# Fitting a nanobody to a cytokinin phosphoribohydrolase

The target is a cytokinin riboside 5'-monophosphate phosphoribohydrolase from Burkholderiales. The site combines a helical face, bearing both greasy and charged side chains, with a neighbouring patch of strands and loops.

Target sequence: MIKHREIEIGKETHDGAQDSAHDSGNVPKKSGRIPGLRDVVSVERATATKARESWHVLGIMSEFFEASERLAQIRPAVSIFGSARIPADDPRYEMAELIARKLSEAGFSVISGGGPGIMEAANKGAYEGPSPSVGLNIELPHEQSNNAYQNISLFFRHFFPRKVAFVKFTSAYVVLPGGYGTLDELFEALTLVQTNKSRKMPIILVGSEYWRGLVDWIRAQPLAQGLISPDDPDLLQVIDDPQAIVDAIFDFYQHEGFTQSPGERERLLNL

The binder is a 113-residue nanobody, and its starting sequence is: QVQLQESGGGLVQAGGSLRLSCAASGNIRSIRLMGWYRQAPGKEREFVAAISYAGNTWYADSVKGRFTISRDNAKNTVYLQMNSLKPEDTAVYYCASGGPDYWGQGTQVTVSS

All structures and binding effects here are computed, and none is measured. Residues are numbered sequentially along each chain, without an antibody numbering scheme. Every substitution is in the binder, and each design is built on and compared with the incumbent, the best design so far.

## CDR1 and CDR3 around the target's Trp55

The first design has arginine in place of Leu33, proline in place of Ala96 and isoleucine in place of Pro100. Its predicted binding outlook is strongly negative. In the incumbent, Leu33 rests against the target's Trp55, Leu58 and Ser62, Ala96 meets that same tryptophan, and Pro100 grazes the target's Arg52. The variant cannot be placed reliably, so its contacts are unknown. A charge on a greasy patch and a proline that constrains the backbone are both plausible liabilities.

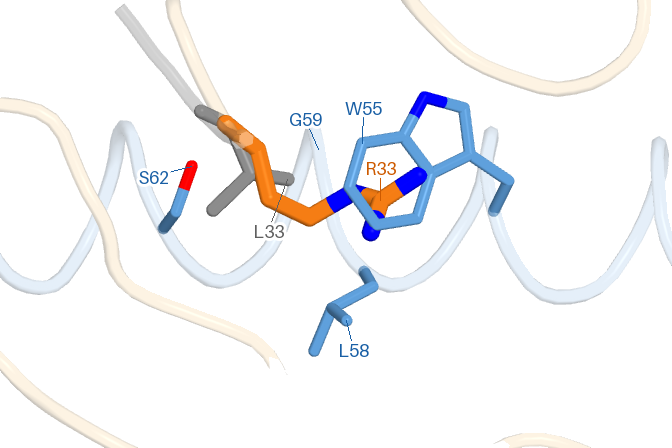
Arginine in place of Leu33, laid onto the incumbent's pose near the target's Trp55, Leu58 and Ser62, with the old side chain gray, the new one orange and target residues blue. Only one of the repeated predictions is pictured each time, with dashes for its possible hydrogen bonds; the text follows the consensus of the predictions, so the two can differ.

Next come valine in place of Met34 and asparagine in place of Gly99. Checked in silico, the pair looks like a major downgrade. Both original residues only brush the target's Trp55, with Gly99 also near its Arg157, yet no dependable complex emerges. Such faint contacts do not explain the result.

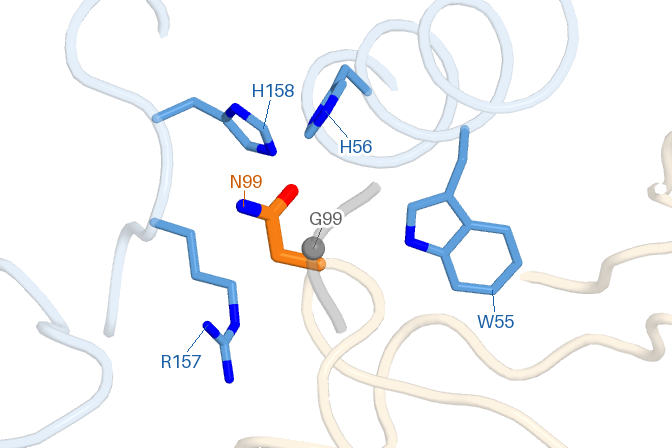
Asparagine in place of Gly99, with the target's Trp55, His56, Arg157 and His158.

## CDR2 and the acidic end of the helix

Take aspartate in place of Ser30, leucine in place of Gly35 and tryptophan in place of Asn56. Our model suggests that these severely hinder recognition of the target. Asn56 originally lies against the target's Phe65 and hydrogen-bonds to its Glu69. Ser30 skims the target's Glu139 and Arg157, and Gly35 its Trp55. The variant's position is uncertain, and the added bulk at 35 or 56 may be hard to accommodate.

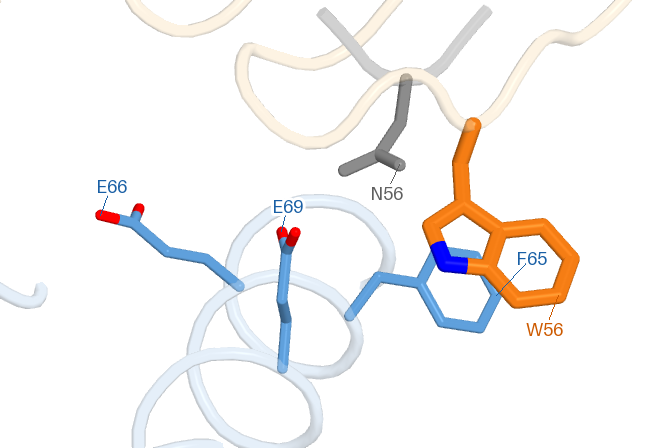
Tryptophan in place of Asn56, with the target's Phe65, Glu66 and Glu69.

With alanine in place of Gly35 and valine in place of Ala54, the binder likely ranks below the incumbent. Ala35 presses on the target's Trp55 more than glycine does, Val54 newly reaches the target's Glu66, and the binder's Pro100 also settles against Trp55. However, the binder's Tyr37 loses its packing with that tryptophan, Gly98 loses its backbone hydrogen bond to it, and Leu33 parts from the target's Ser62. The new contacts seem to come at the expense of the existing fit.

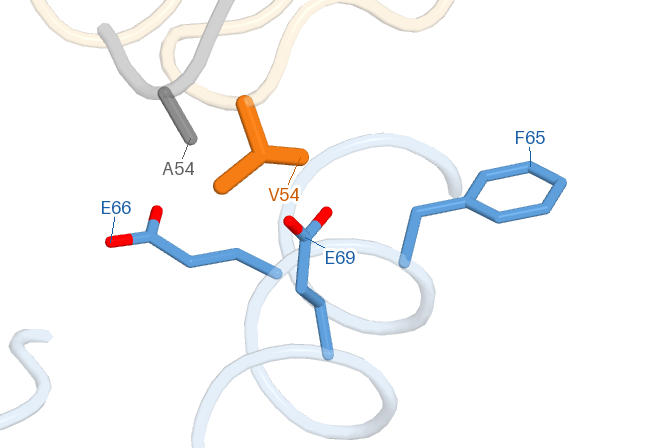
Valine in place of Ala54, with the target's Phe65, Glu66 and Glu69.

Another design carries alanine in place of Ser52, leucine in place of Asn56 and alanine in place of Gly98. Against the incumbent, it is predicted to be weaker. Position 52 has no lasting contact either way. Leu56 still meets the target's Phe65 but has no polar group to offer its Glu69. Ala98 gives up the backbone hydrogen bond to the target's Trp55, only grazing that residue and Arg157. Losing these bonds without replacement may account for the decline.

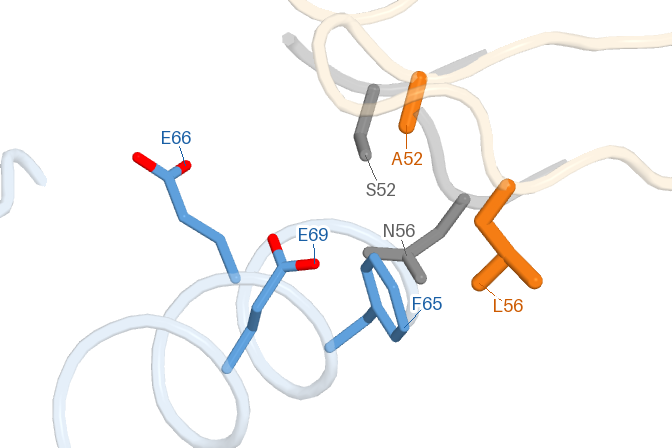
Leucine in place of Asn56 and alanine in place of Ser52, with the target's Phe65, Glu66 and Glu69.

## The helical face, from centre to charged edges

Under lysine in place of Arg32, leucine in place of Gly35 and arginine in place of Asp101, interaction is expected to be heavily disfavoured. The incumbent's Arg32 forms a salt bridge with the target's Glu66, close to its like-charged Arg70, while Asp101 pairs with the target's Arg52. No trustworthy arrangement is found for the variant. Arg101 would turn an attraction into a repulsion, and Leu35 could again crowd the target's Trp55.

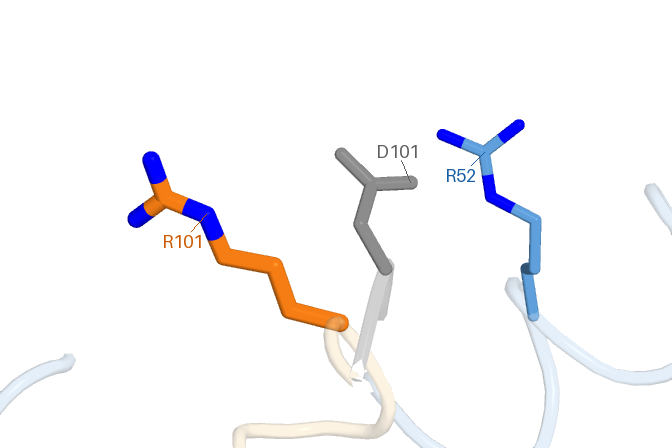
Arginine in place of Asp101, laid onto the incumbent's pose beside the target's Arg52.

For isoleucine in place of Leu33, leucine in place of Met34 and threonine in place of Ser52, the computed outlook is very poor. The model cannot settle on a binding mode. Of the original residues, only Leu33 has substantial contacts, spanning the target's Trp55, Leu58 and Ser62. Isoleucine is just as greasy but branches nearer the backbone, so shape may matter here.

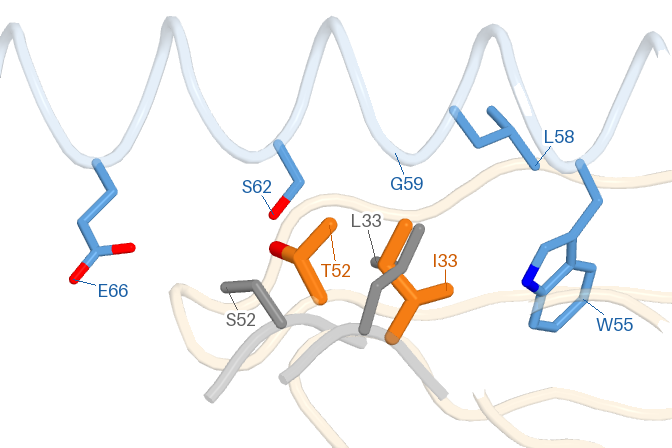
Isoleucine in place of Leu33 and threonine in place of Ser52, with the target's Trp55, Leu58, Ser62 and Glu66.

Aspartate in place of Asn56, tyrosine in place of Gly98 and valine in place of Pro100 look, in silico, like a steep downgrade. The variant has no reliable placement. Aspartate would replace a hydrogen-bond donor with a negative charge facing the target's Glu69. Tyrosine adds a large ring where glycine's backbone bonds to the target's Trp55, while Pro100 has only a marginal contact to lose.

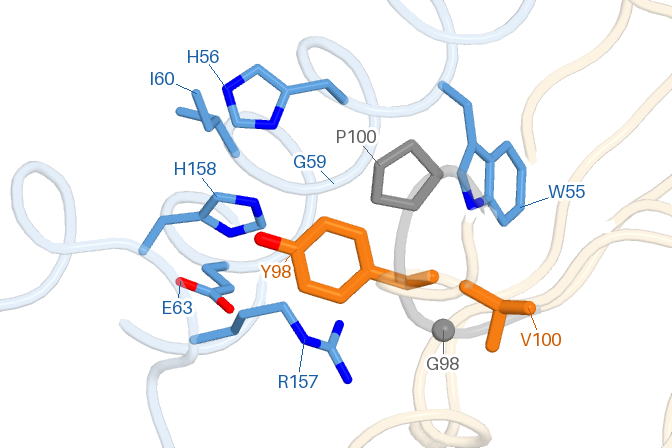
Tyrosine in place of Gly98 and valine in place of Pro100, laid onto the incumbent's pose near the target's Trp55, His56 and Arg157.

With valine in place of Leu33 and aspartate in place of Asn56, our model suggests greatly impaired recognition. The geometry is again unresolved. Valine may be too short to cover the target's Trp55, Leu58 and Ser62, and aspartate would probably repel its Glu69. Either could be responsible.

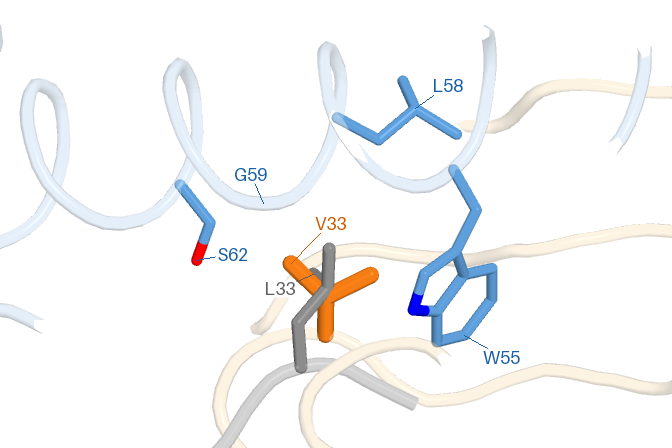
Valine in place of Leu33, with the target's Trp55, Leu58, Gly59 and Ser62.

Given isoleucine in place of Leu33 and tyrosine in place of Asn56, the binder likely falls far below the incumbent. Tyrosine could in principle stack on the target's Phe65 and donate to its Glu69, but no credible complex appears. The ring may be too long for asparagine's spot, or isoleucine may sit badly on the target's Trp55 and Leu58.

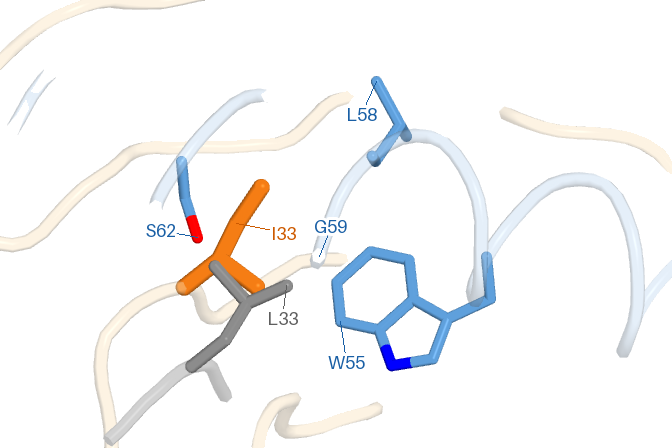
Isoleucine in place of Leu33, with the target's Trp55, Leu58, Gly59 and Ser62.

## Between the helix and the strands

Now consider threonine in place of Ser30, glycine in place of Ser97 and alanine in place of Asp101. Versus the incumbent, this design is computed to be much weaker. Both serines are peripheral, Ser30 near the target's Glu139 and Arg157, and Ser97 near its Trp55. The variant cannot be positioned with confidence. Alanine would remove the salt bridge to the target's Arg52 while offering little surface in return, and glycine may loosen CDR3.

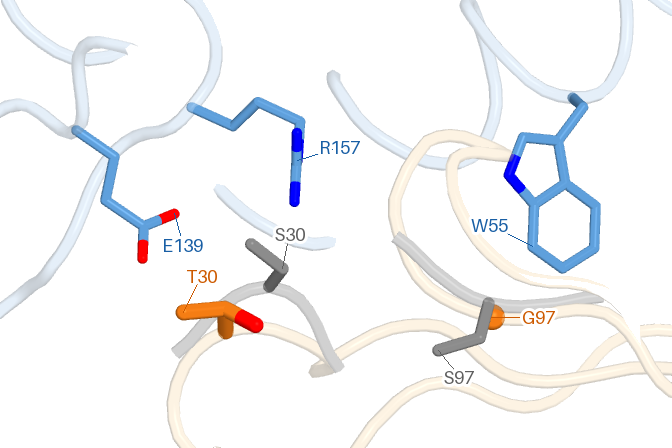
Threonine in place of Ser30 and glycine in place of Ser97, with the target's Trp55, Glu139 and Arg157.

With leucine in place of Ser30, isoleucine in place of Leu33 and asparagine in place of Ser97, interaction is predicted to be sharply disfavoured. The serines have little contact to lose, whereas Leu33 covers the target's Trp55 and Leu58. Like the other Ile33 designs, this one yields no dependable structure, which casts suspicion on that substitution without isolating it.

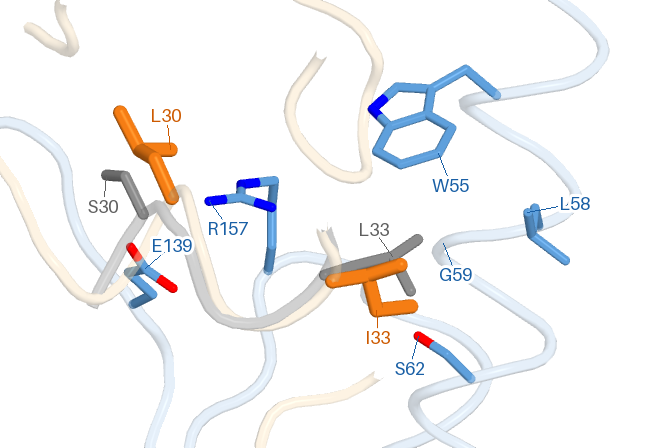
Isoleucine in place of Leu33 and leucine in place of Ser30, laid onto the incumbent's pose near the target's Trp55, Leu58, Glu139 and Arg157.

For asparagine in place of Ser52, isoleucine in place of Ala96 and asparagine in place of Gly98, the predicted outlook is positive. Asn52 hydrogen-bonds to the target's Ser62, where serine has no stable partner. Ile96 keeps alanine's contact with the target's Trp55 using a larger hydrophobic side chain. At 98, the backbone hydrogen bond to Trp55 gives way to one with the target's Arg157. Any of these could contribute, and all three carry forward in the new incumbent.

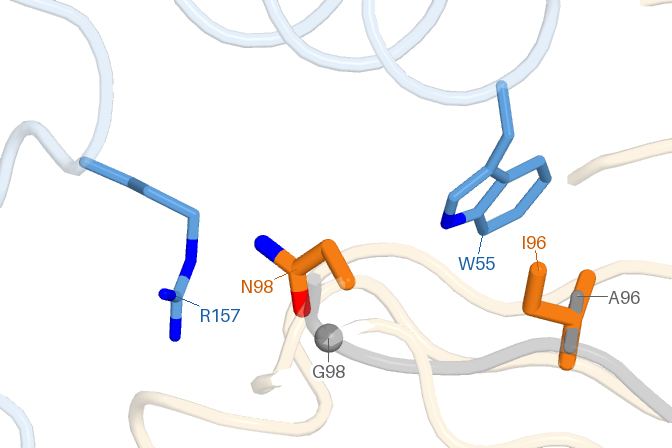
Asparagine in place of Gly98 and isoleucine in place of Ala96, with the target's Trp55 and Arg157.

## The polar rim and the strand patch

Asparagine in place of Gly35 and aspartate in place of Asn56 come out of the computation as a large downgrade. The incumbent's Gly35 lightly touches the target's Trp55, and Asn56 still bonds to its Glu69. The variant finds no convincing fit, consistent with crowding at 35, charge repulsion at 56, or both.

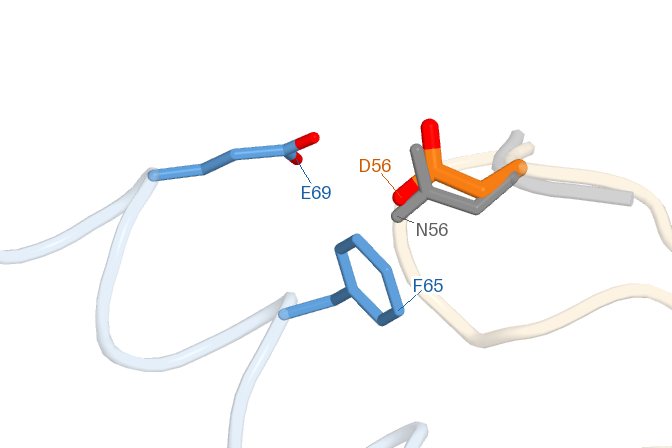
Aspartate in place of Asn56, laid onto the incumbent's pose beside the target's Phe65 and Glu69.

Our model suggests that threonine in place of Arg32 and leucine in place of Gly35 badly hinder recognition. How this variant would sit is unclear. Threonine moves away from the like-charge problem with the target's Arg70 but cannot keep the salt bridge to its Glu66, and leucine again brings bulk beside its Trp55.

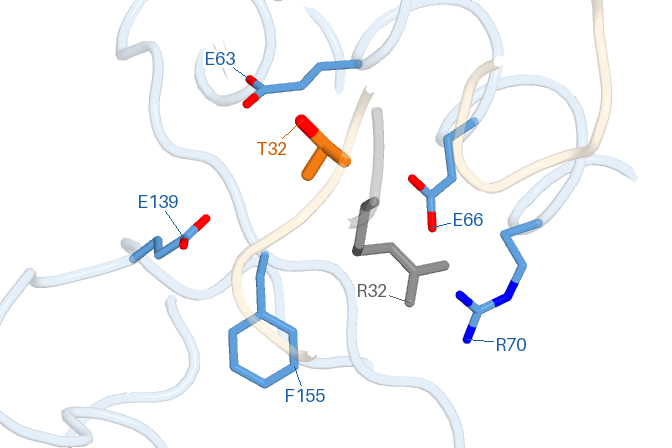
Threonine in place of Arg32, with the target's Glu63, Glu66, Arg70 and Phe155.

With tyrosine in place of Arg29 and phenylalanine in place of Asp101, the binder likely ranks above the incumbent. Arg29 leans only on the target's Phe155, whereas Tyr29 spreads over Asn137, Ile138, Glu139, Phe155 and Phe156 and hydrogen-bonds to Asn146. A ring tipped with a hydroxyl seems to suit this partly polar patch. Asp101, by now only grazing the target's Arg52 and Trp55, becomes a phenylalanine that lies against both.

Nearby, the binder's Asn27 gains a hydrogen bond to the target's Glu139, and its Ile28 and Arg32 reach the target's Phe155. The binder's Tyr37 loses its hydrogen bonds to the target's Ser54 and Trp55 backbone. Both substitutions are kept, though their separate effects are unknown.

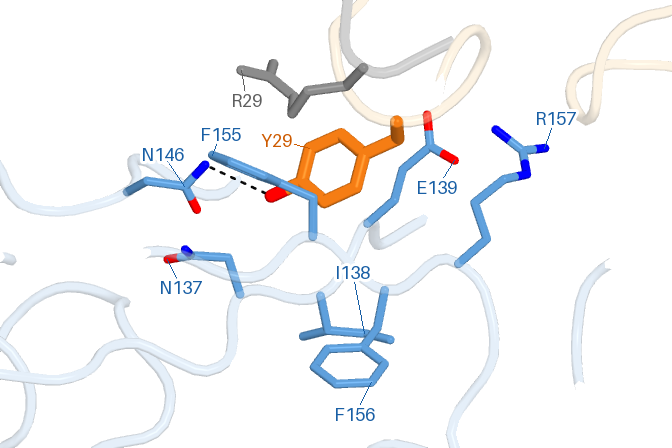
Tyrosine in place of Arg29, with the target's Asn137, Ile138, Glu139, Asn146, Phe155 and Phe156.

## What this target wants

The best design combines Tyr29, Asn52, Ile96, Asn98 and Phe101. It is predicted to bind far better than the start, with moderate confidence in the modelled interface.

Final sequence: QVQLQESGGGLVQAGGSLRLSCAASGNIYSIRLMGWYRQAPGKEREFVAAINYAGNTWYADSVKGRFTISRDNAKNTVYLQMNSLKPEDTAVYYCISNGPFYWGQGTQVTVSS

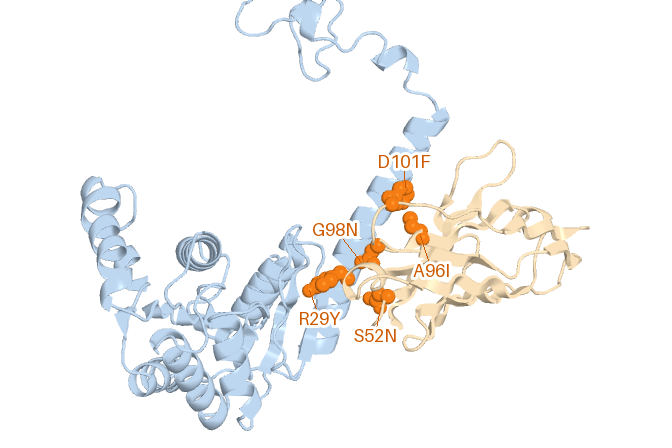
The final complex, with the target pale blue, the binder pale orange and side chains that differ from the start as orange spheres.

The predictions favour hydrophobic cover for the target's Trp55 and Leu58. The binder's Leu33, Ile96 and Phe101 supply it, helped by Tyr37, Phe47 and Trp58. On the strand patch, they favour an aromatic with a polar tip at binder position 29.

Around this core, the favoured binder residues are polar: Asn52 for the target's Ser62, Asn56 for its Glu69, Asn98 for its Arg157, and the positive Arg32 for its Glu66.

The predictions argue against replacing the binder's Leu33, even with a similar side chain, enlarging Gly35, putting an acid or a bulky residue at 56, or placing a positive charge at 101. Because every design changes several positions together, these preferences remain inferences from combinations.